Designing a nanobody against an L7Ae family ribosomal protein

The site on this L7Ae family ribosomal protein from Candidatus Dojkabacteria posed a problem in mixed chemistry. Its helices and loops set hydrophobic side chains among acidic and basic ones, so a binder had to cover nonpolar surface without burying a charge unpartnered. All structures and binding outcomes here came from prediction, and none from measurement.

Target: MSETKTKENNKHVPMRTCIVMHKKLPKSELLRIVKTEDGKVSVDLKGKLKGRGANIIPEVAVFEQAIKKGMFERALKLGHKFSPAEVESLKEEFLDALEERKFRPKNKPVSIRVDKEDLEKIQS

Starting nanobody: EVQLVESGGGLVQAGGSLGLSCSASGLIFSDNIFGWYRQAPGKQREFVARITSDGVTKYADTVKGRFTISRDNAKNTVYLQMNSLKPEDTAVYYCSSLDLNSRSYWGQGTLVTVSS

Backbone model:
């Protein structure tokens, strides 16, 4: 591979595997789900949560299959099945994450109002 | 191919009510999650409400208790009932959809103006 093909190719792109589709993709194209130290399972939108993680392609069908087949419980070594309330909470976080990453309108409201505080709010 | 068309916007006095509709075509309605967003002049667009394919709803804190999202699969239509309207609810309201592959579509928007 030539150095001149991509000026940033020497900076390795982190790769991760989707636990549902078993497809290896750049980490930035996947959504990380994390079991944190207190045992809570959360979406890790910014890659900053500590704990055991699992990655999925951020598609509604992929998320639903992971829930249906117990793939998060296995990958995160939960030791129990999700309750219906835990599923609903995680699905809400998943949908919120999709909105933060890909559902912005084509007509961006005003670029002058994008600031650091807005980016931090994407986490929730 | 996919089209979302909002309607029902207009001028209303503070404390009043207004119902918005969003007709969807070119998609499998029952597979989609729908939402409403709004954008006031000079502000970023914000989330208002979402309804999943199985009917689970979520609302922004600023509209909880006043707004109700619903869907009618037989009519391929999503609704937003807005009660106890305030001047700060003045915005262009957009309908959105999310399919099973996380592809999203947006309507053109409908203007709601709440006068004091």

Residues are numbered sequentially along each chain, without an antibody numbering scheme. Every swap was made in the binder's current lead, initially the starting nanobody, and judged against it.

1. When L98I in CDR3 was modeled, the complex was destabilized. The binder's leucine had packed against target V60 and F103, whereas isoleucine only grazed target V60, L98 and K102 in a shifted pose. Equal size and hydrophobicity apparently did not ensure an equal fit, and leucine was kept.

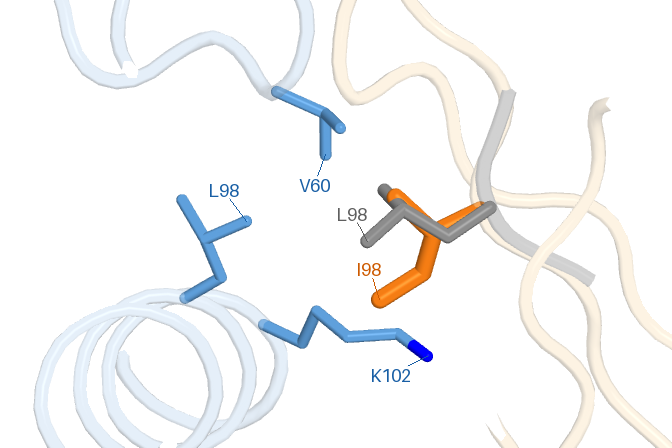
L98I near target V60, L98 and K102, with the old side chain gray, the new one orange and target residues blue. Dashes in these pictures mark polar contacts in a single prediction; the text counts only contacts that most of the models share.

2. Per the prediction, K58R in CDR2 appeared to compromise binding. Arginine, like lysine, rested against target E92 and formed salt bridges with E92 and D96. The pose moved, but the contacts did not explain the loss. Lysine stayed.

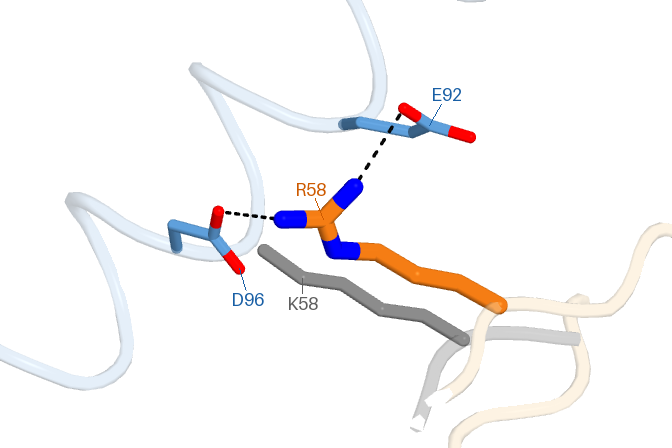
K58R beside target E92 and D96.

3. S104I in CDR3 was predicted to weaken binding greatly. Serine had only brushed target K102 and F103, yet the variant could not be placed reliably and was dropped. A bulkier, branched side chain may have disturbed the loop.

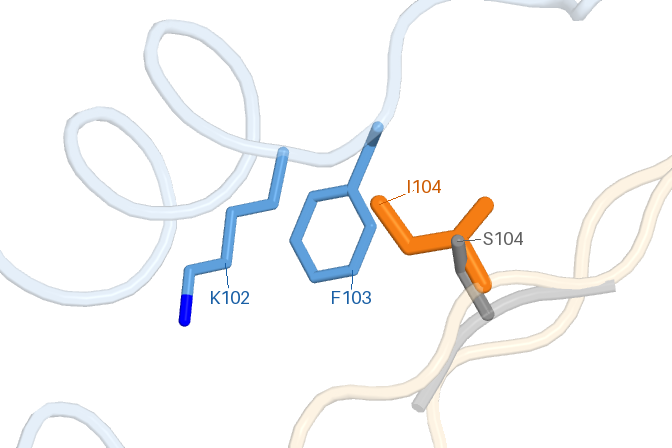
S104I on the earlier pose, near target K102 and F103.

4. When N101Y and S102G in CDR3 were modeled together, the complex was destabilized, and no dependable pose emerged. Binder N101 had hydrogen-bonded to target E59, and binder S102 to the backbone of target P58 and V60. Either swap could have undone this polar anchoring, and neither was kept.

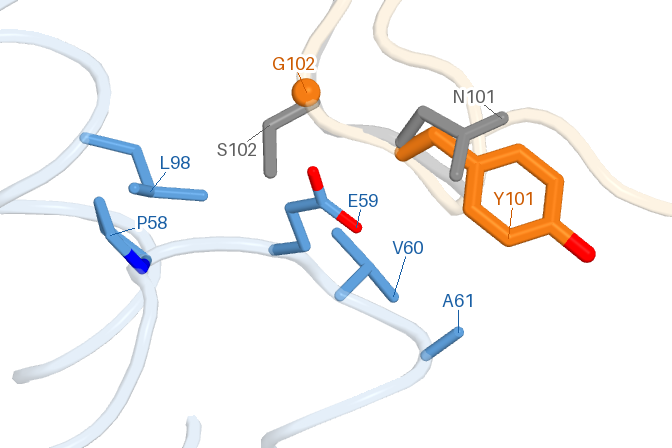
N101Y and S102G on the earlier pose, near target P58, E59 and V60.

5. In the calculation, S102E alone appeared to compromise binding severely, leaving the pose uncertain. Serine's small hydroxyl probably suited the close approach to the target's backbone, while glutamate brought extra length and a negative charge near target E59. The lead was unchanged.

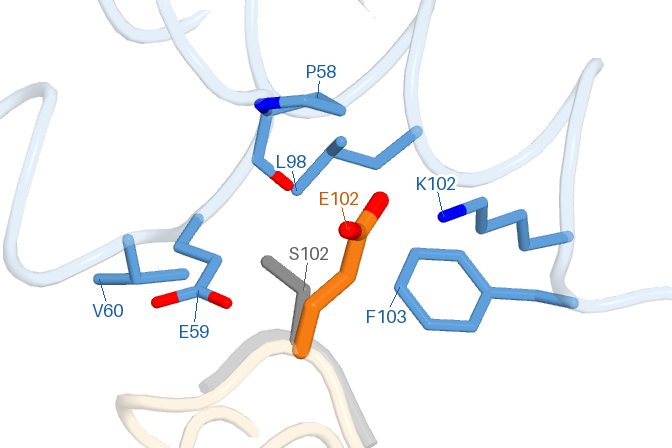
S102E on the earlier pose, near target P58, E59 and V60.

6. I33L in CDR1 with V56P in CDR2 was predicted to weaken binding sharply, with no reliable pose. Binder I33 had lain against target V60 and L95, while binder V56 had scarcely reached target E88. Altered packing or proline's constrained backbone could have been responsible, and both swaps were discarded.

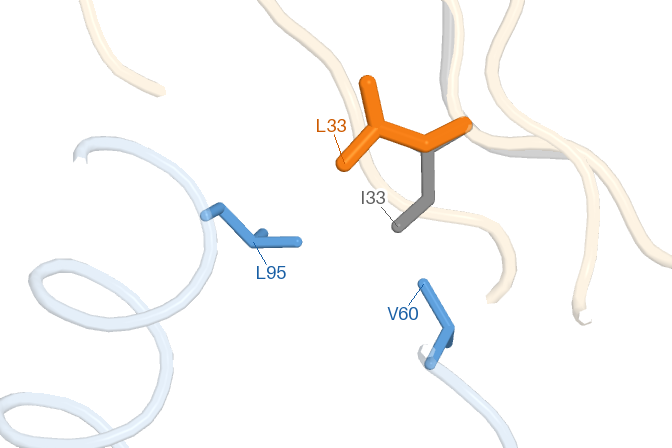
I33L on the earlier pose, near target V60 and L95.

7. When L100G in CDR3 was modeled, the complex was strongly destabilized and its arrangement became uncertain. Leucine had packed on target A61 and made backbone-to-backbone hydrogen bonds with V60 and A61. Glycine can form such bonds too, so lost packing or added flexibility was the likelier cause. Leucine remained.

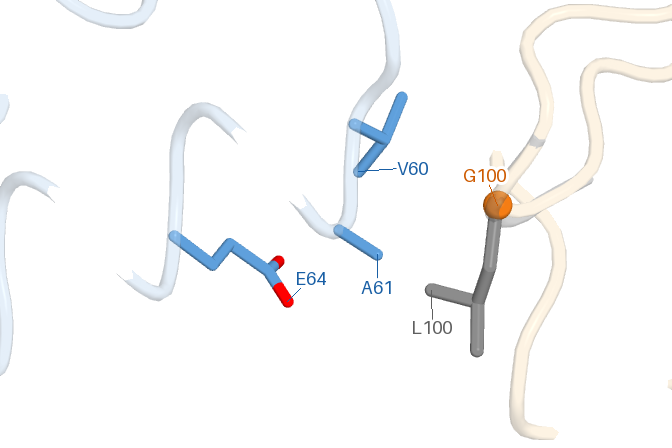
L100G on the earlier pose, near target V60, A61 and E64.

8. Per the model, S102N with S104V in CDR3 appeared to compromise binding badly, giving no trustworthy pose. Both swaps enlarged serines, the first bonded to the backbone of target P58 and V60, the second lightly touching target K102 and F103. Crowding was plausible at either position, and the pair was set aside.

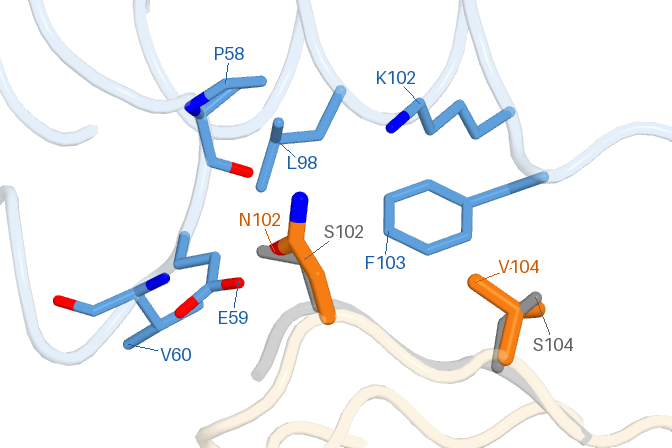
S102N and S104V on the earlier pose, near target P58, V60, K102 and F103.

9. T52W in CDR2 was predicted to improve binding. Threonine had just reached target L95, whereas tryptophan packed against F63, K91 and L95. The pose shifted: binder R50 traded target D96 for E92, and binder S53 and S102 gained hydrogen bonds to target E64 and E59, respectively. Binder I33 lost target L95, and binder Y37 lost target E99. The broad ring's coverage of nonpolar surface probably outweighed these losses, and this design became the current lead.

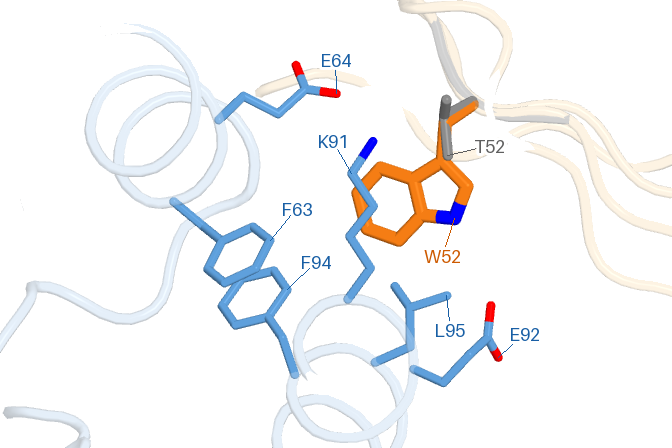
T52W among target F63, E64, K91 and L95.

10. When D99N and R103E in CDR3 were modeled, the complex was stabilized. Binder position 99 grazed target V60 both before and after. Binder R103 had lacked a steady partner, but glutamate formed a salt bridge with target R113. Charge pairing was the likely benefit, although neither swap was tested alone. Both were carried forward.

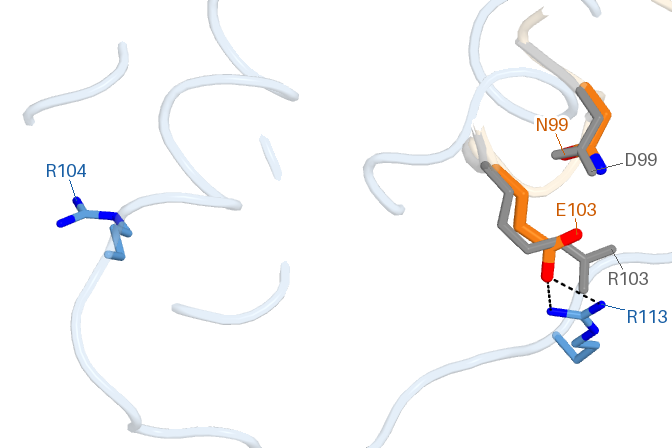
R103E and D99N, with target R104 and R113.

11. By prediction, R50K with V56A in CDR2 appeared to compromise binding heavily, and the pose was unresolved. Binder R50 had paired with target E92 and packed on L95, while binder V56 had come to rest against target E88 and K91. Both replacements were smaller and may have covered less of the helix. The current lead stood.

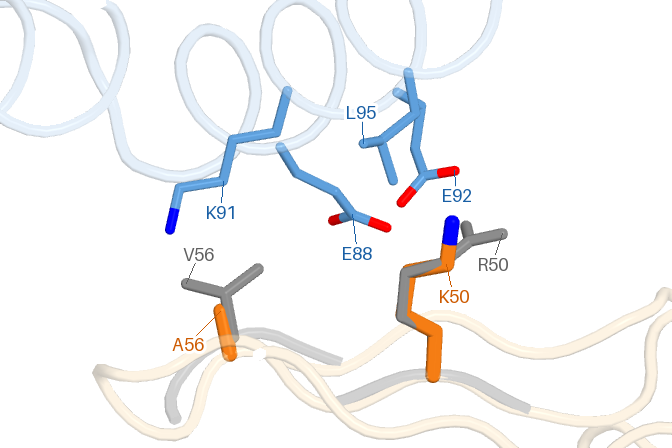
R50K and V56A on the earlier pose, near target E88, K91, E92 and L95.

12. L100T with N101L in CDR3 was predicted to weaken binding. Threonine kept the backbone bond to target A61 but lost leucine's packing on A61 and K116. Binder position 101 exchanged packing on target R113 for glancing contact with E59 and V114, and binder W52 lost its packing on target E64. Thinner packing probably cost the design, which was dropped.

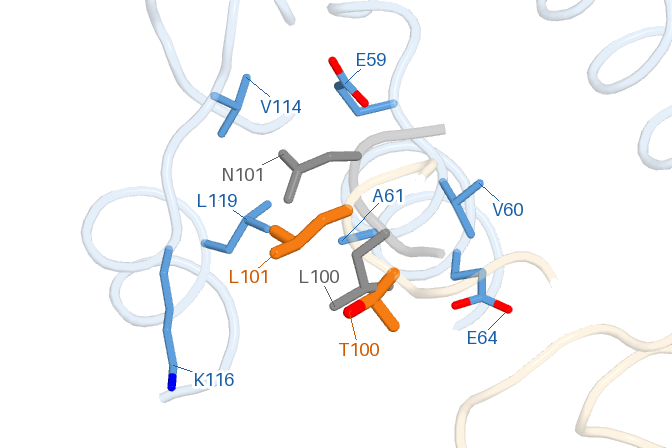
L100T and N101L near target E59, A61, V114 and K116.

13. When L98Y in CDR3 was modeled, the complex was destabilized. Tyrosine gave up leucine's packing on target V60, lying instead against L95 and E99 and hydrogen-bonding to E99. Binder N101 also gained a bond to the backbone of target V114. As with isoleucine, losing close contact with target V60 seemed to matter most, and leucine was retained.

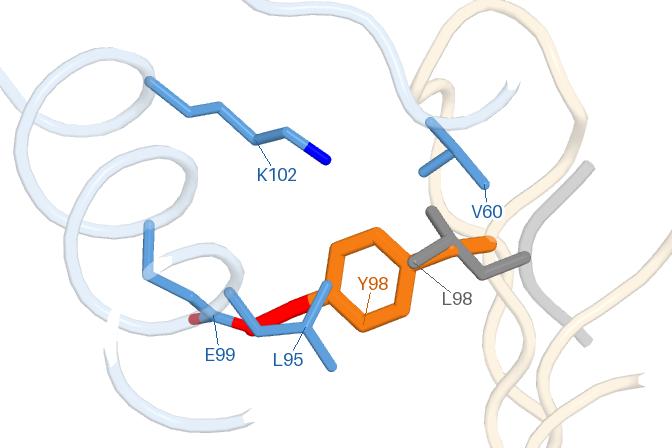
L98Y near target V60, L95, E99 and K102.

14. Per the prediction, the reversions W52T and E103R appeared to compromise binding drastically, leaving no credible pose. They removed the ring packed against target F63, E64, K91 and L95, along with the salt bridge to target R113. This supported their joint value without separating their shares, and the binder kept W52 and E103.

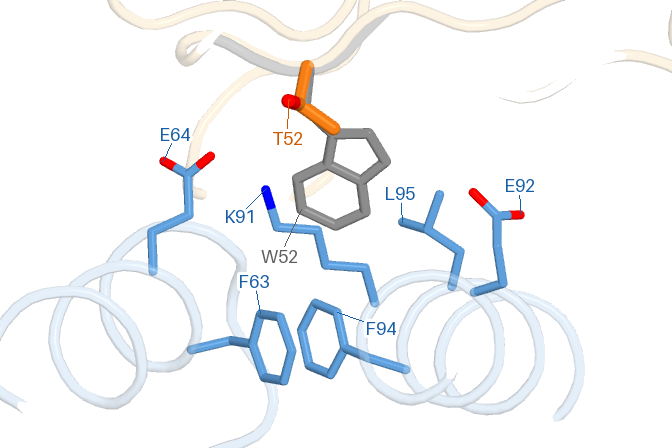
W52T on the earlier pose, near target F63, E64, K91 and L95.

15. I33V in CDR1 with N101Y in CDR3 was predicted to weaken binding. Valine lost isoleucine's packing on target V60 and only skimmed E64. Tyrosine left target R113 to pack on K116 and L119 and hydrogen-bond to E120, while binder D31 and L100 lost their salt bridge and packing, respectively, with target K116. The new contacts apparently did not repay the losses, and neither swap was kept.

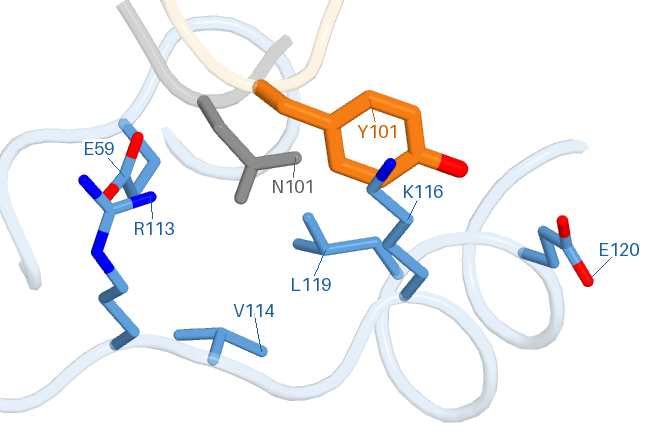
N101Y near target R113, K116, L119 and E120.

16. When R50W in CDR2 and N101F in CDR3 were modeled, the complex was stabilized. Tryptophan gave up the salt bridge to target E92 but packed on E92 and L95. Phenylalanine kept contact with target R113 and added V114. Binder I33 regained target L95, and binder Y37 and W52 gained hydrogen bonds to target E99 and E64, respectively, although binder S102 lost its bond to target E59. Broader aromatic packing probably helped, but the credit could not be divided. Both swaps were kept.

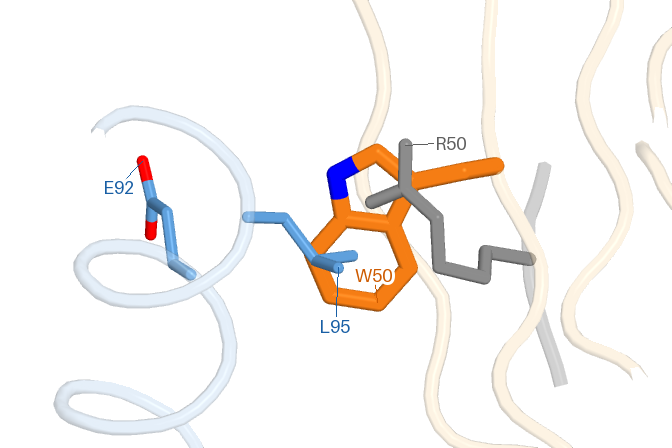
R50W beside target E92 and L95.

This design was the best overall, carrying R50W, T52W, D99N, N101F and R103E. It was predicted to bind far better than the start, with a confidently modeled interface.

Final nanobody: EVQLVESGGGLVQAGGSLGLSCSASGLIFSDNIFGWYRQAPGKQREFVAWIWSDGVTKYADTVKGRFTISRDNAKNTVYLQMNSLKPEDTAVYYCSSLNLFSESYWGQGTLVTVSS

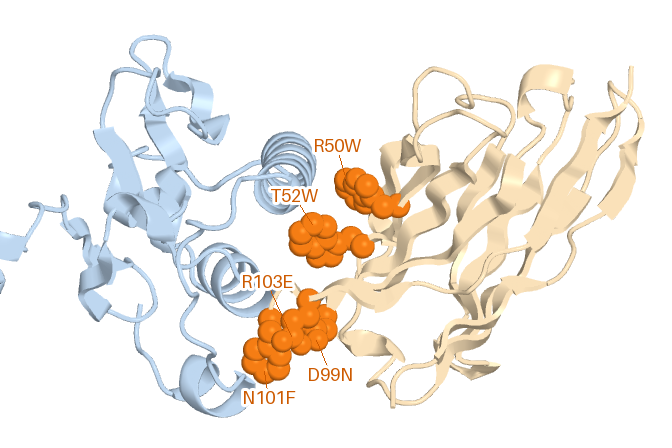
The final complex, with the target pale blue, the binder pale orange and changed side chains as orange spheres.

The predictions favored broad nonpolar cover of the target's helices. The clearest case was binder W52 against target F63, K91, F94 and L95, accompanied by binder W50 on target E92 and L95. Binder I33 and L98 supplied aliphatic contact with target V60, and binder L100 combined packing with backbone bonds at target A61. Binder position 102 favored a small hydroxyl beside the target's backbone, and position 104 also favored serine.

Around this core, the favored design paired binder D31, D54, K58 and E103 with target K116, K91, E92 and R113, respectively, and laid binder F101 against target R113 and V114. Support for binder W50, F101 and E103 came only from paired swaps. The predictions argued against enlarging either CDR3 serine, trimming binder L100, or trading contact with target V60 for a hydrogen bond elsewhere. Even the conservative swaps L98I and K58R fared worse in the models.